# Side-chain swaps in a nanobody against an HU family protein

The target is a DNA-binding protein of the HU family from Acidithiobacillus ferrooxidans.

Target sequence: MSEISGKKDLAKSLVDAGLAPTVRKAEDIVQHLVESIVELVSEGHKVRIHQFGTFQQIHRAARMGRNPQTGGELEIPERKVLTFKASKSAA

Starting nanobody, numbered sequentially rather than by an antibody scheme: EVQLVESGGGLVQPGGSLRLSCAASGSSFSSYINAWYRQAPGKGRELVAGIKTLGRTNYADSVKGRFTISRDNAKNTLYLQMNSLRPEDTAVYYCAFLRLTLDFRDRVLYWGQGTLVTVSS

Co-folded model of the target and the binder:
């Protein structure tokens, strides 16, 4: 059985740890962090967090696919996406 | 519940100035990309100015040098200073919270209700 945790759970943990004064403020911290990572990576930066991993772009090349509605050809355009590579931690 | 409320619109002569404000409740401007959009009669909404989470700004070519976006995180308020106004700036102006998707496309999360700016003699 899997459980799903979200932004509110992370925020509560920050408050419980004494690192943020309220859940509202902790949620803002979590959101700002996530959005800042995406923004930096979108500009070509790699965001590395020591002993955790690296956020970076990968490029998906343009290719032809099939339109499932018509059966005809459909261009799938080139795009960049964010990816995460976990570090091989020795710690 | 996130709510965005614009104010500061009105009637102004060509060459005049206005300052728009957007107040947010339920979330913080510092947590998202923020932008001003405008919609002239019979046209779609277009981006006017943006300010990213890390503070970098961008402007539509038609307003560069005349408009300035700014954010006061302590007051949780977004501003648009509009100088040297022209009749073509007439539109309803909207503030918005945006994010980048994981494939780096802008997505508007929340729209304000709009404030009308009319530039006319």
């Amino acid at each position: 059985m899997s459980e799903i945790s979200g932004k509110k759970d992370l925020a509560k943990s920050l408050v419980d740890a004494g690192l943020a004064p309220t859940v509202r403020k902790a949620e803002d911290i979590v959101q700002h962090l996530v959005e800042s990572i995406v923004e930096l990576v979108s500009e070509g930066h790699k965001v590395r967090i020591h002993q955790f991993g690296t956020f970076q772009q990968i490029h998906r090349a343009a290719r032809m696919g099939r339109n499932p509605q018509t059966g005809g050809e459909l261009e799938i355009p080139e795009r960049k996406v964010l990816t995460f590579k976990a570090s091989k931690s020795a710690a | 519940e996130v709510q965005l409320v614009e104010s500061g619109g009105g009637l102004v002569q060509p060459g005049g100035s206005l300052r728009l404000s957007c107040a947010a409740s339920g979330s913080s401007f510092s947590s998202y990309i923020n932008a001003w959009y405008r919609q002239a009669p019979g046209k779609g909404r277009e981006l006017v100015a943006g300010i990213k989470t890390l503070g970098r700004t961008n402007y539509a070519d038609s307003v560069k040098g005349r408009f300035t976006i700014s954010r006061d995180n302590a007051k949780n308020t977004l501003y648009l200073q509009m100088n040297s106004l022209r009749p073509e700036d007439t539109a309803v102006y909207y503030c918005a919270f945006l994010r980048l998707t994981l494939d780096f496309r802008d997505r508007v999360l929340y729209w304000g209700q709009g404030t009308l700016v009319t530039v006319s003699s």

Nothing here was measured: all structures and binding effects are computed predictions.

## Arginine in place of Lys52, glycine in place of Phe104

The starting nanobody is our baseline. Its Lys52, in CDR2, lies against target Glu39 and forms a salt bridge with Glu43. Its Phe104, in CDR3, nestles among target Val38, Val41, Ser42, Gln57, Lys80, Val81 and Leu82.

With both swaps, predicted binding deteriorates sharply, and no reliable pose emerges. Arginine keeps the positive charge, whereas glycine removes the whole ring from a largely hydrophobic patch, making it the likelier cause.

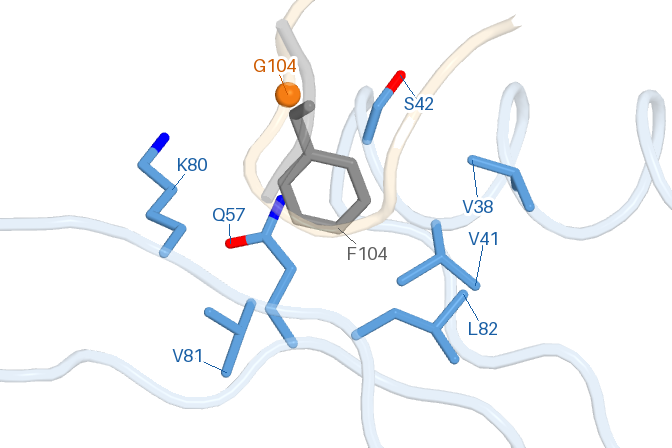
Glycine in place of Phe104, laid onto the earlier pose near target Val38, Val41 and Leu82, with the old side chain gray, the new residue orange and the target blue. In every panel, a dashed line is a polar contact in that particular model; only those that persist from model to model count as bonds in the text.

## Aspartate in place of Ser31, asparagine in place of Leu100

Binder Ser31, in CDR1, hydrogen-bonds to the backbone of target Asp28 and touches Gln31. Leu100, in CDR3, rests on target Val38.

This is expected to be a far poorer binder than the baseline, and its placement is uncertain. Either swap could be responsible: aspartate brings negative charge toward target Asp28, and asparagine offers a polar amide to a greasy valine.

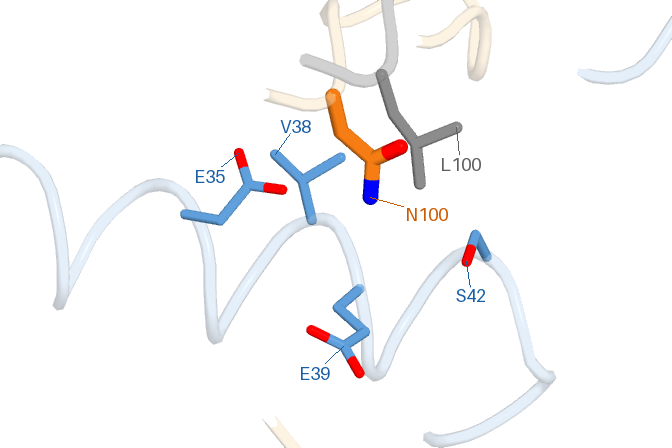
Asparagine in place of Leu100, with target Glu35, Val38, Glu39 and Ser42.

## Aspartate in place of Ser31, tyrosine in place of Arg56

The swap at Ser31, beside target Asp28, now comes with one at CDR2's Arg56, which forms a salt bridge with target Glu43.

The takeaway is a steep drop in predicted binding, again without a dependable pose. Two setbacks sharing Asp31 suggest charge repulsion, although tyrosine also gives up an ion pair.

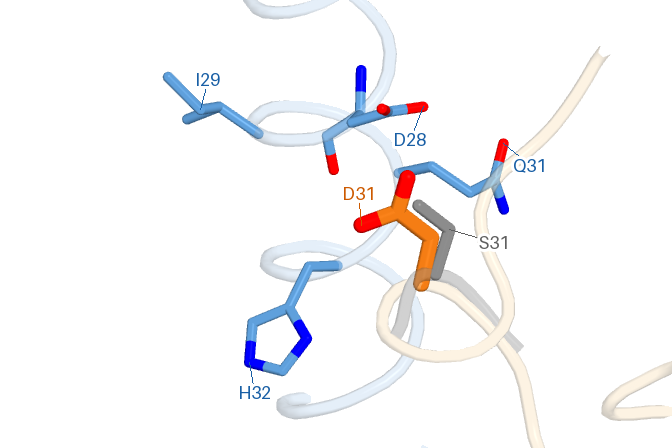
Aspartate in place of Ser31, laid onto the earlier pose beside target Asp28, Gln31 and His32.

## Arginine in place of Thr101, glutamate in place of Asp103

Both CDR3 residues are peripheral: Thr101 grazes target Val38, and Asp103 brushes target Arg79, Lys80 and Val81.

Modelled binding falls far below the baseline, and the nanobody cannot be placed reliably. Such light contacts do not explain the loss; perhaps the longer side chains disturb the loop carrying Phe104.

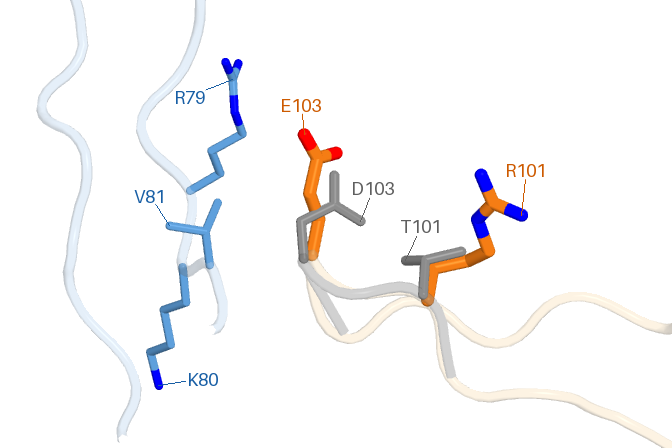
Glutamate in place of Asp103 and arginine in place of Thr101, with target Arg79, Lys80 and Val81.

## Lysine in place of Arg56, glycine in place of Asp103

Binder Arg56 pairs with target Glu43, while Asp103 skims the target strand around Lys80.

This design is predicted to be about on par with the baseline, which stays unchanged. Lys56 only grazes target Glu43, and Gly103 only grazes Lys80. Neither the salt bridge nor the aspartate side chain appears essential.

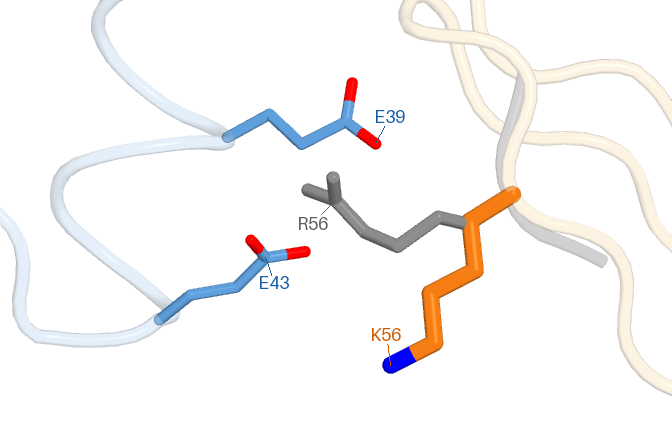
Lysine in place of Arg56, with target Glu39 and Glu43.

## Phenylalanine in place of Leu54, serine in place of Phe104

Leu54, in CDR2, lies against target Ser36, Glu39 and Leu40, and its backbone hydrogen-bonds to Glu39. Phe104 covers the patch around target Val38 and Leu82.

Here the computed result is much weaker binding, with no trustworthy pose. Small, polar serine probably cannot stand in for the ring, though the added bulk at 54 may contribute.

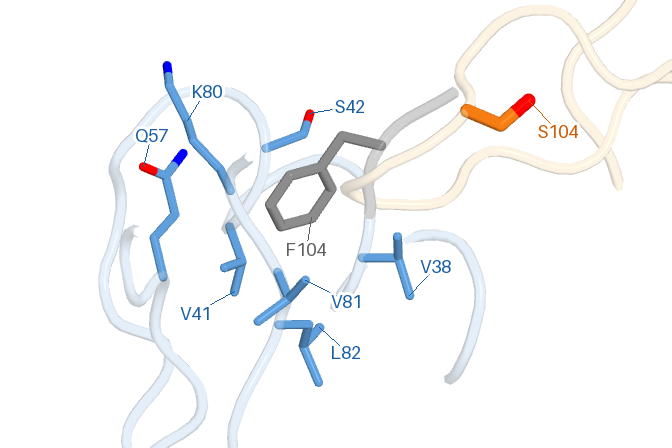
Serine in place of Phe104, laid onto the earlier pose near target Val38, Val41 and Leu82.

## Lysine in place of Ser30, tryptophan in place of Leu100

Ser30, in CDR1, hydrogen-bonds through its backbone to target His32, and Leu100 sits on target Val38.

Binding is predicted to deteriorate greatly, and the pose is unresolved. A backbone bond can in principle survive a swap, so suspicion leans toward tryptophan being too large for the leucine's space.

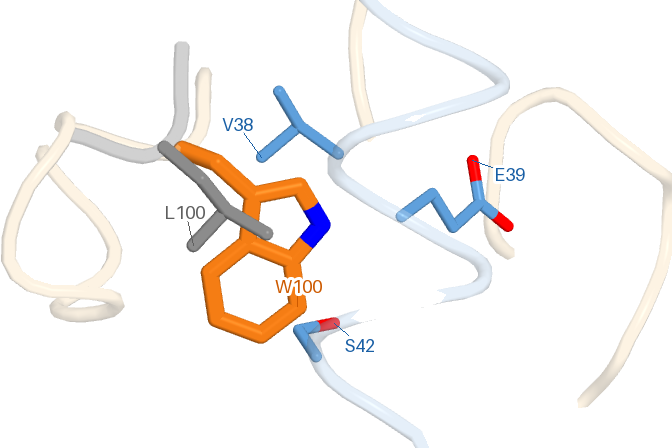
Tryptophan in place of Leu100, with target Val38, Glu39 and Ser42.

## Arginine in place of both Lys52 and Leu54

Binder Lys52 touches target Glu39 and pairs with Glu43. Leu54 lies across target Ser36, Glu39 and Leu40.

The model rates this a better binder, and both swaps enter the baseline. Arg54 preserves the leucine's packing and backbone bond while adding salt bridges to target Glu39 and Glu43. Arg52 merely brushes Glu39, and binder Thr53 trades its side-chain hydrogen bond to Glu39 for packing on target Glu35. Arginine plausibly suits position 54 because its hydrocarbon stem packs while its charged tip reaches the acids, but the swaps are not tested separately.

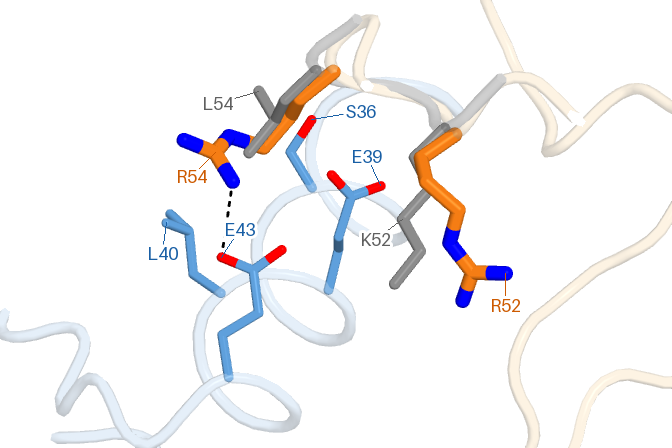
Arginine in place of Leu54 and Lys52, with target Ser36, Glu39, Leu40 and Glu43.

## Tyrosine in place of both Arg56 and Phe104

Binder Arg56 pairs with target Glu43, and Phe104 sits among target Val38, Val41 and Leu82.

The upshot is a large predicted loss, with no credible pose. Even one added hydroxyl may be unwelcome in that hydrophobic patch. However, Tyr56 has accompanied a large loss before, so the cause is ambiguous.

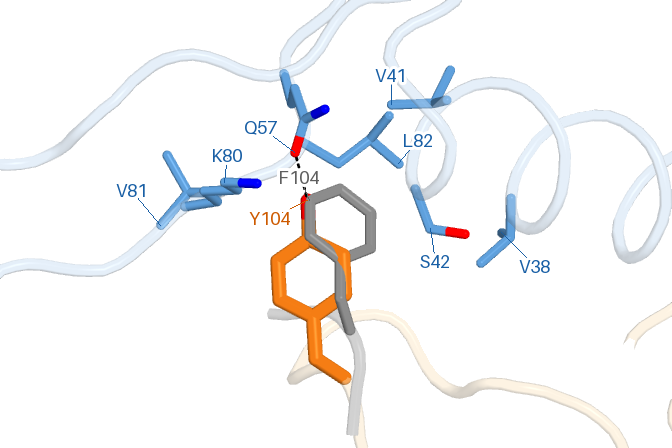
Tyrosine in place of Phe104, with target Val38, Val41, Ser42 and Leu82.

## Asparagine in place of Tyr32, histidine in place of Arg56, leucine in place of Phe104

Tyr32, in CDR1, leans on target Gln31. Arg56 has its salt bridge to target Glu43, and Phe104 spans the target's helix and strand residues.

Computed binding drops far below the baseline, leaving the pose in doubt. Leucine is hydrophobic but lacks a broad, flat face. Losing two aromatic rings and a charge together could hurt in several ways.

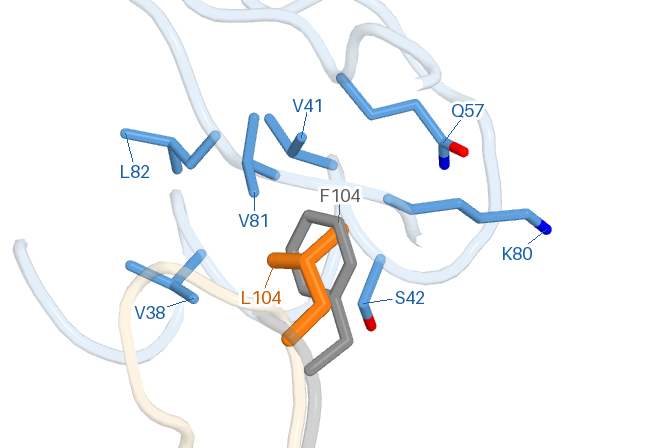
Leucine in place of Phe104, with target Val38, Val41, Val81 and Leu82.

## Tryptophan in place of Tyr32, lysine in place of Arg56, glutamine in place of Arg99

Binder Tyr32 touches target Gln31, and Arg56 pairs with Glu43. Arg99, in CDR3, lies against target Glu35 and forms a salt bridge with it.

This is expected to be a better binder, and all three swaps carry forward. Trp32 reaches both target Gln31 and Glu35, Gln99 packs against and hydrogen-bonds to Glu35, and Lys56 makes no lasting contact. Broader coverage by the larger ring may explain a gain that comes despite two lost salt bridges.

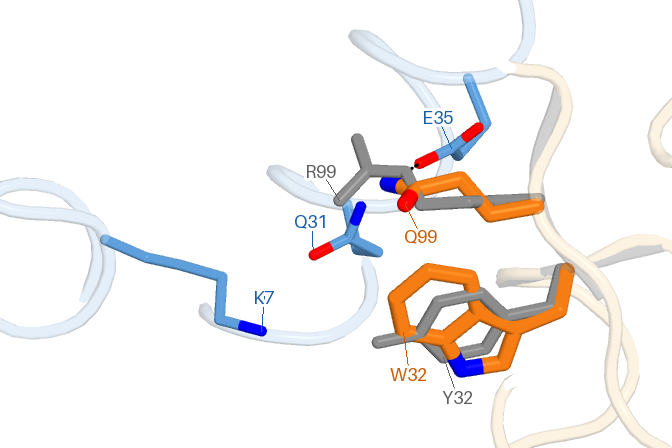
Glutamine in place of Arg99 and tryptophan in place of Tyr32, with target Lys7, Gln31 and Glu35.

## Glutamine in place of Gly26, lysine in place of Arg52, histidine in place of Thr53

The backbone of Gly26, in CDR1, hydrogen-bonds to target Arg24. Arg52 grazes target Glu39, while Thr53 rests on target His32 and Glu35 and makes a backbone bond to Glu39.

The takeaway is much poorer predicted binding. Gln26 loses the bond to Arg24, and Lys52 packs on Glu39. His53 adds a hydrogen bond to Glu39 but leaves His32, and binder Arg54 slips off target Ser36. Histidine may be too bulky here, or the loop at 26 may need glycine's flexibility.

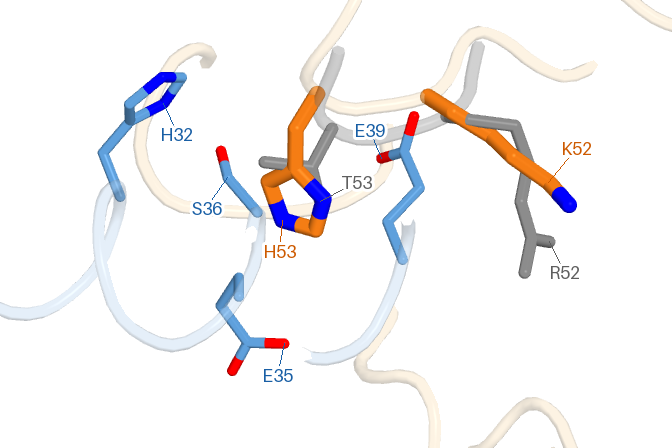
Histidine in place of Thr53 and lysine in place of Arg52, with target His32, Glu35, Ser36 and Glu39.

## Threonine in place of Ser31, isoleucine in place of Leu102, tryptophan in place of Phe104

Binder Ser31 contacts target Asp28 and Gln31. Leu102, in CDR3, touches target Val38 and forms a backbone-to-backbone hydrogen bond with Leu82, next to the patch Phe104 occupies.

Predicted binding deteriorates sharply. Thr31 touches Asp28 and Gln31 without the hydrogen bond, and Ile102 only skims target Lys80. Trp104 bonds to the Lys80 backbone and keeps target Ser42, Gln57 and Leu82, but loses Val38, Val41 and Val81. The altered loop seems to seat poorly on the hydrophobic surface.

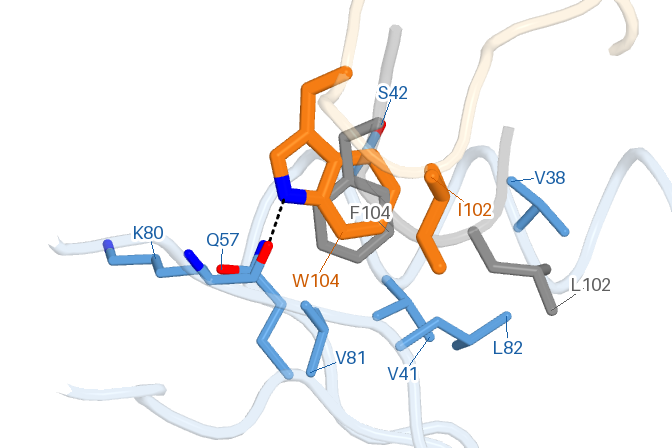
Tryptophan in place of Phe104 and isoleucine in place of Leu102, with target Val38, Val41, Lys80 and Leu82.

## Tyrosine in place of Arg54, alanine in place of Leu102

Binder Arg54 packs along the target helix and pairs with Glu39 and Glu43. Leu102 links to target Val38 and Leu82.

The prediction is a poorer binder than the baseline. Tyr54 touches target Glu39 and Leu40 and hydrogen-bonds to Glu43, but lacks the salt bridges and backbone bond. Ala102 loses Val38 and the bond to Leu82. Binder Ile33 and Arg52 now pack on Glu39, and Arg52 pairs with Glu43, apparently without making up the difference.

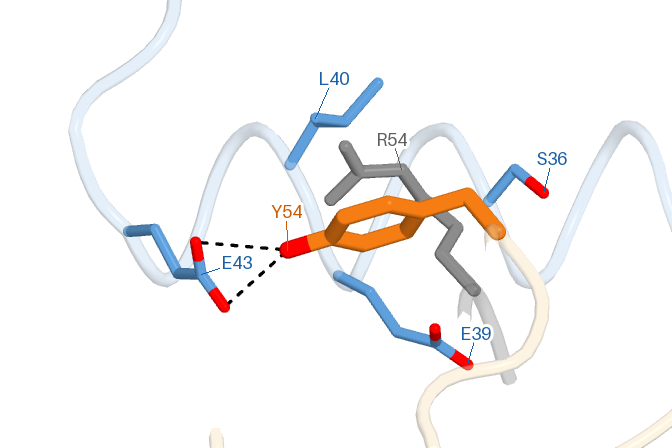
Tyrosine in place of Arg54, with target Ser36, Glu39, Leu40 and Glu43.

## Valine in place of Thr53, isoleucine in place of Thr57

Binder Thr53 rests on target His32 and Glu35, with its backbone bonded to Glu39. Thr57, also in CDR2, has no persistent target contact.

Here modelled binding improves, and both swaps join the baseline. Val53 keeps the same contacts and Ile57 stays clear of the target, so the contacts do not explain the gain. Valine has threonine's shape and may simply shed a hydroxyl that no longer bonds to the target.

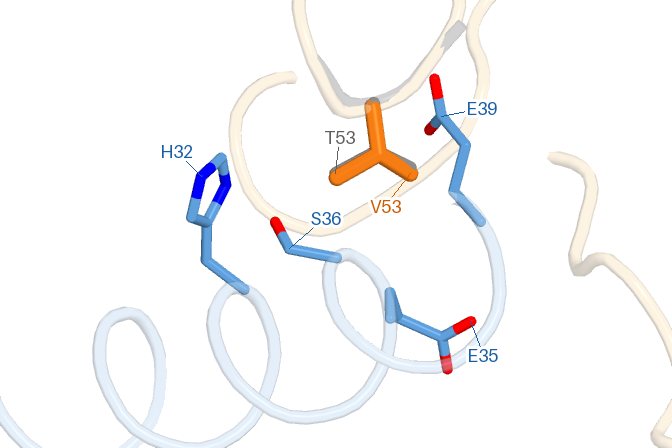
Valine in place of Thr53, with target His32, Glu35, Ser36 and Glu39.

## Arginine in place of Ser31, phenylalanine in place of Leu100

In this baseline, Ser31 touches target Gln31, and Leu100 touches target Val38.

Binding is computed to fall far below the baseline. Arg31 gains a salt bridge to target Asp28 but approaches the positive Lys7. Phe100 spreads over target Val38, Glu39 and Ser42, and binder Arg52 packs on Glu39. Meanwhile, binder Arg54 loses its salt bridge to Glu39 and Leu102 leaves Val38. Repulsion and crowding probably outweigh the new contacts.

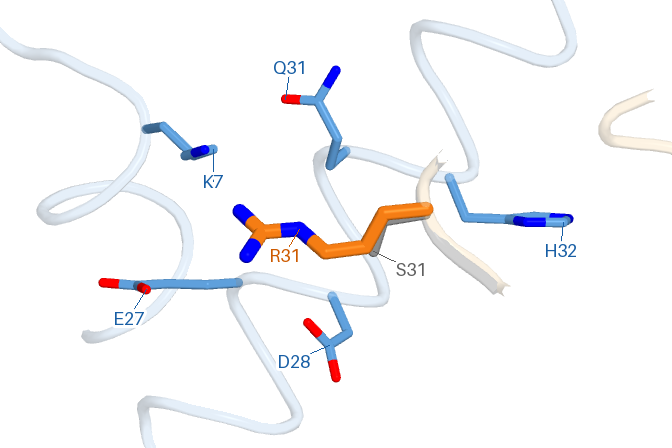
Arginine in place of Ser31, with target Lys7, Asp28 and Gln31.

## Phenylalanine in place of Trp32, lysine in place of Arg52

Binder Trp32 covers target Gln31 and Glu35, while Arg52 lightly touches Glu39.

This is expected to be a weaker binder than the baseline. Phe32 keeps both partners and Lys52 packs on Glu39, but binder Leu102 loses target Val38. The local contacts offer little explanation; the smaller ring might subtly shift how the nanobody sits.

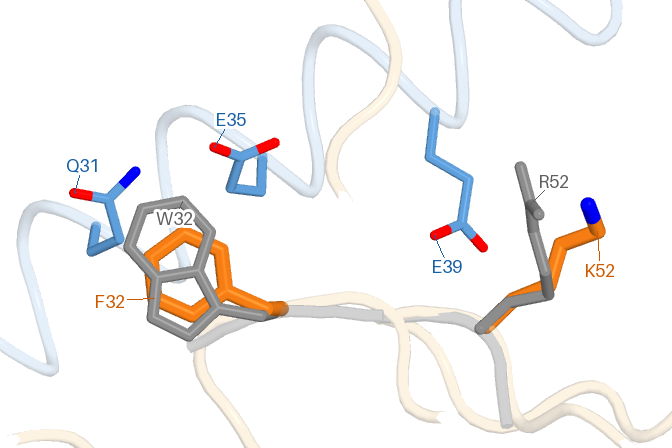
Phenylalanine in place of Trp32 and lysine in place of Arg52, with target Gln31, Glu35 and Glu39.

## Phenylalanine in place of Trp32, tyrosine in place of Gln99, valine in place of Leu100

Binder Trp32 and Gln99 both lie against target Glu35, with Gln99 hydrogen-bonding to it. Trp32 also touches target Gln31, and Leu100 touches Val38.

The takeaway is a large decline in predicted binding. Phe32 keeps only Gln31, Tyr99 just grazes Glu35, and Val100 stays on Val38. Binder Leu102 shifts its packing from Val38 to target Leu82, and Ser31 regains its bond to target Asp28. The loosened hold on Glu35 is a plausible cause.

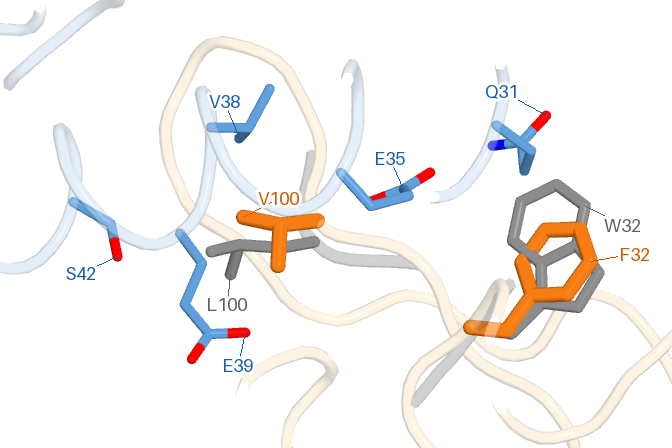
Valine in place of Leu100 and phenylalanine in place of Trp32, with target Gln31, Glu35 and Val38.

## What the predictions favor

The best design carries Trp32, Arg52, Val53, Arg54, Lys56, Ile57 and Gln99. It is predicted to bind far better than the starting nanobody, with moderate confidence in the modelled interface.

Final sequence: EVQLVESGGGLVQPGGSLRLSCAASGSSFSSWINAWYRQAPGKGRELVAGIRVRGKINYADSVKGRFTISRDNAKNTLYLQMNSLRPEDTAVYYCAFLQLTLDFRDRVLYWGQGTLVTVSS

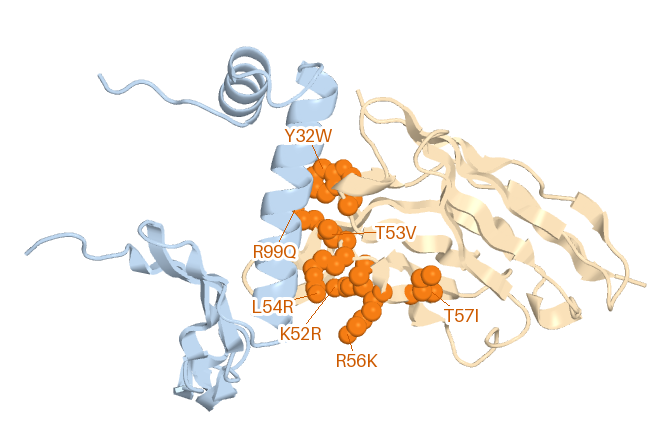
The whole final complex, with the target pale blue, the binder pale orange and side chains that differ from the start as orange spheres.

Because swaps always come in groups, preferences at single positions are inferences. On the hydrophobic surface around target Val38, Val41, Val81 and Leu82, the predictions favor binder Phe104 with leucines at 100 and 102, keeping the backbone bond from 102 to Leu82. Every design altering one of these three fares worse.

Along the target's acidic helix, they favor arginine at binder position 54 to reach Glu39 and Glu43, with compact valine at 53 and arginine retained at 52. Around target Gln31 and Glu35, they favor a broad ring at binder position 32, a hydrogen-bonding glutamine at 99, and the original small serines at 28, 30 and 31. Salt bridges from binder positions 56 and 99 appear dispensable.

The swaps to avoid, by these predictions, put charge or bulk at 31, bulky rings at 53 or 100, or anything else tried in place of Phe104. An added salt bridge or hydrogen bond is a poor trade when it comes with disrupted packing nearby.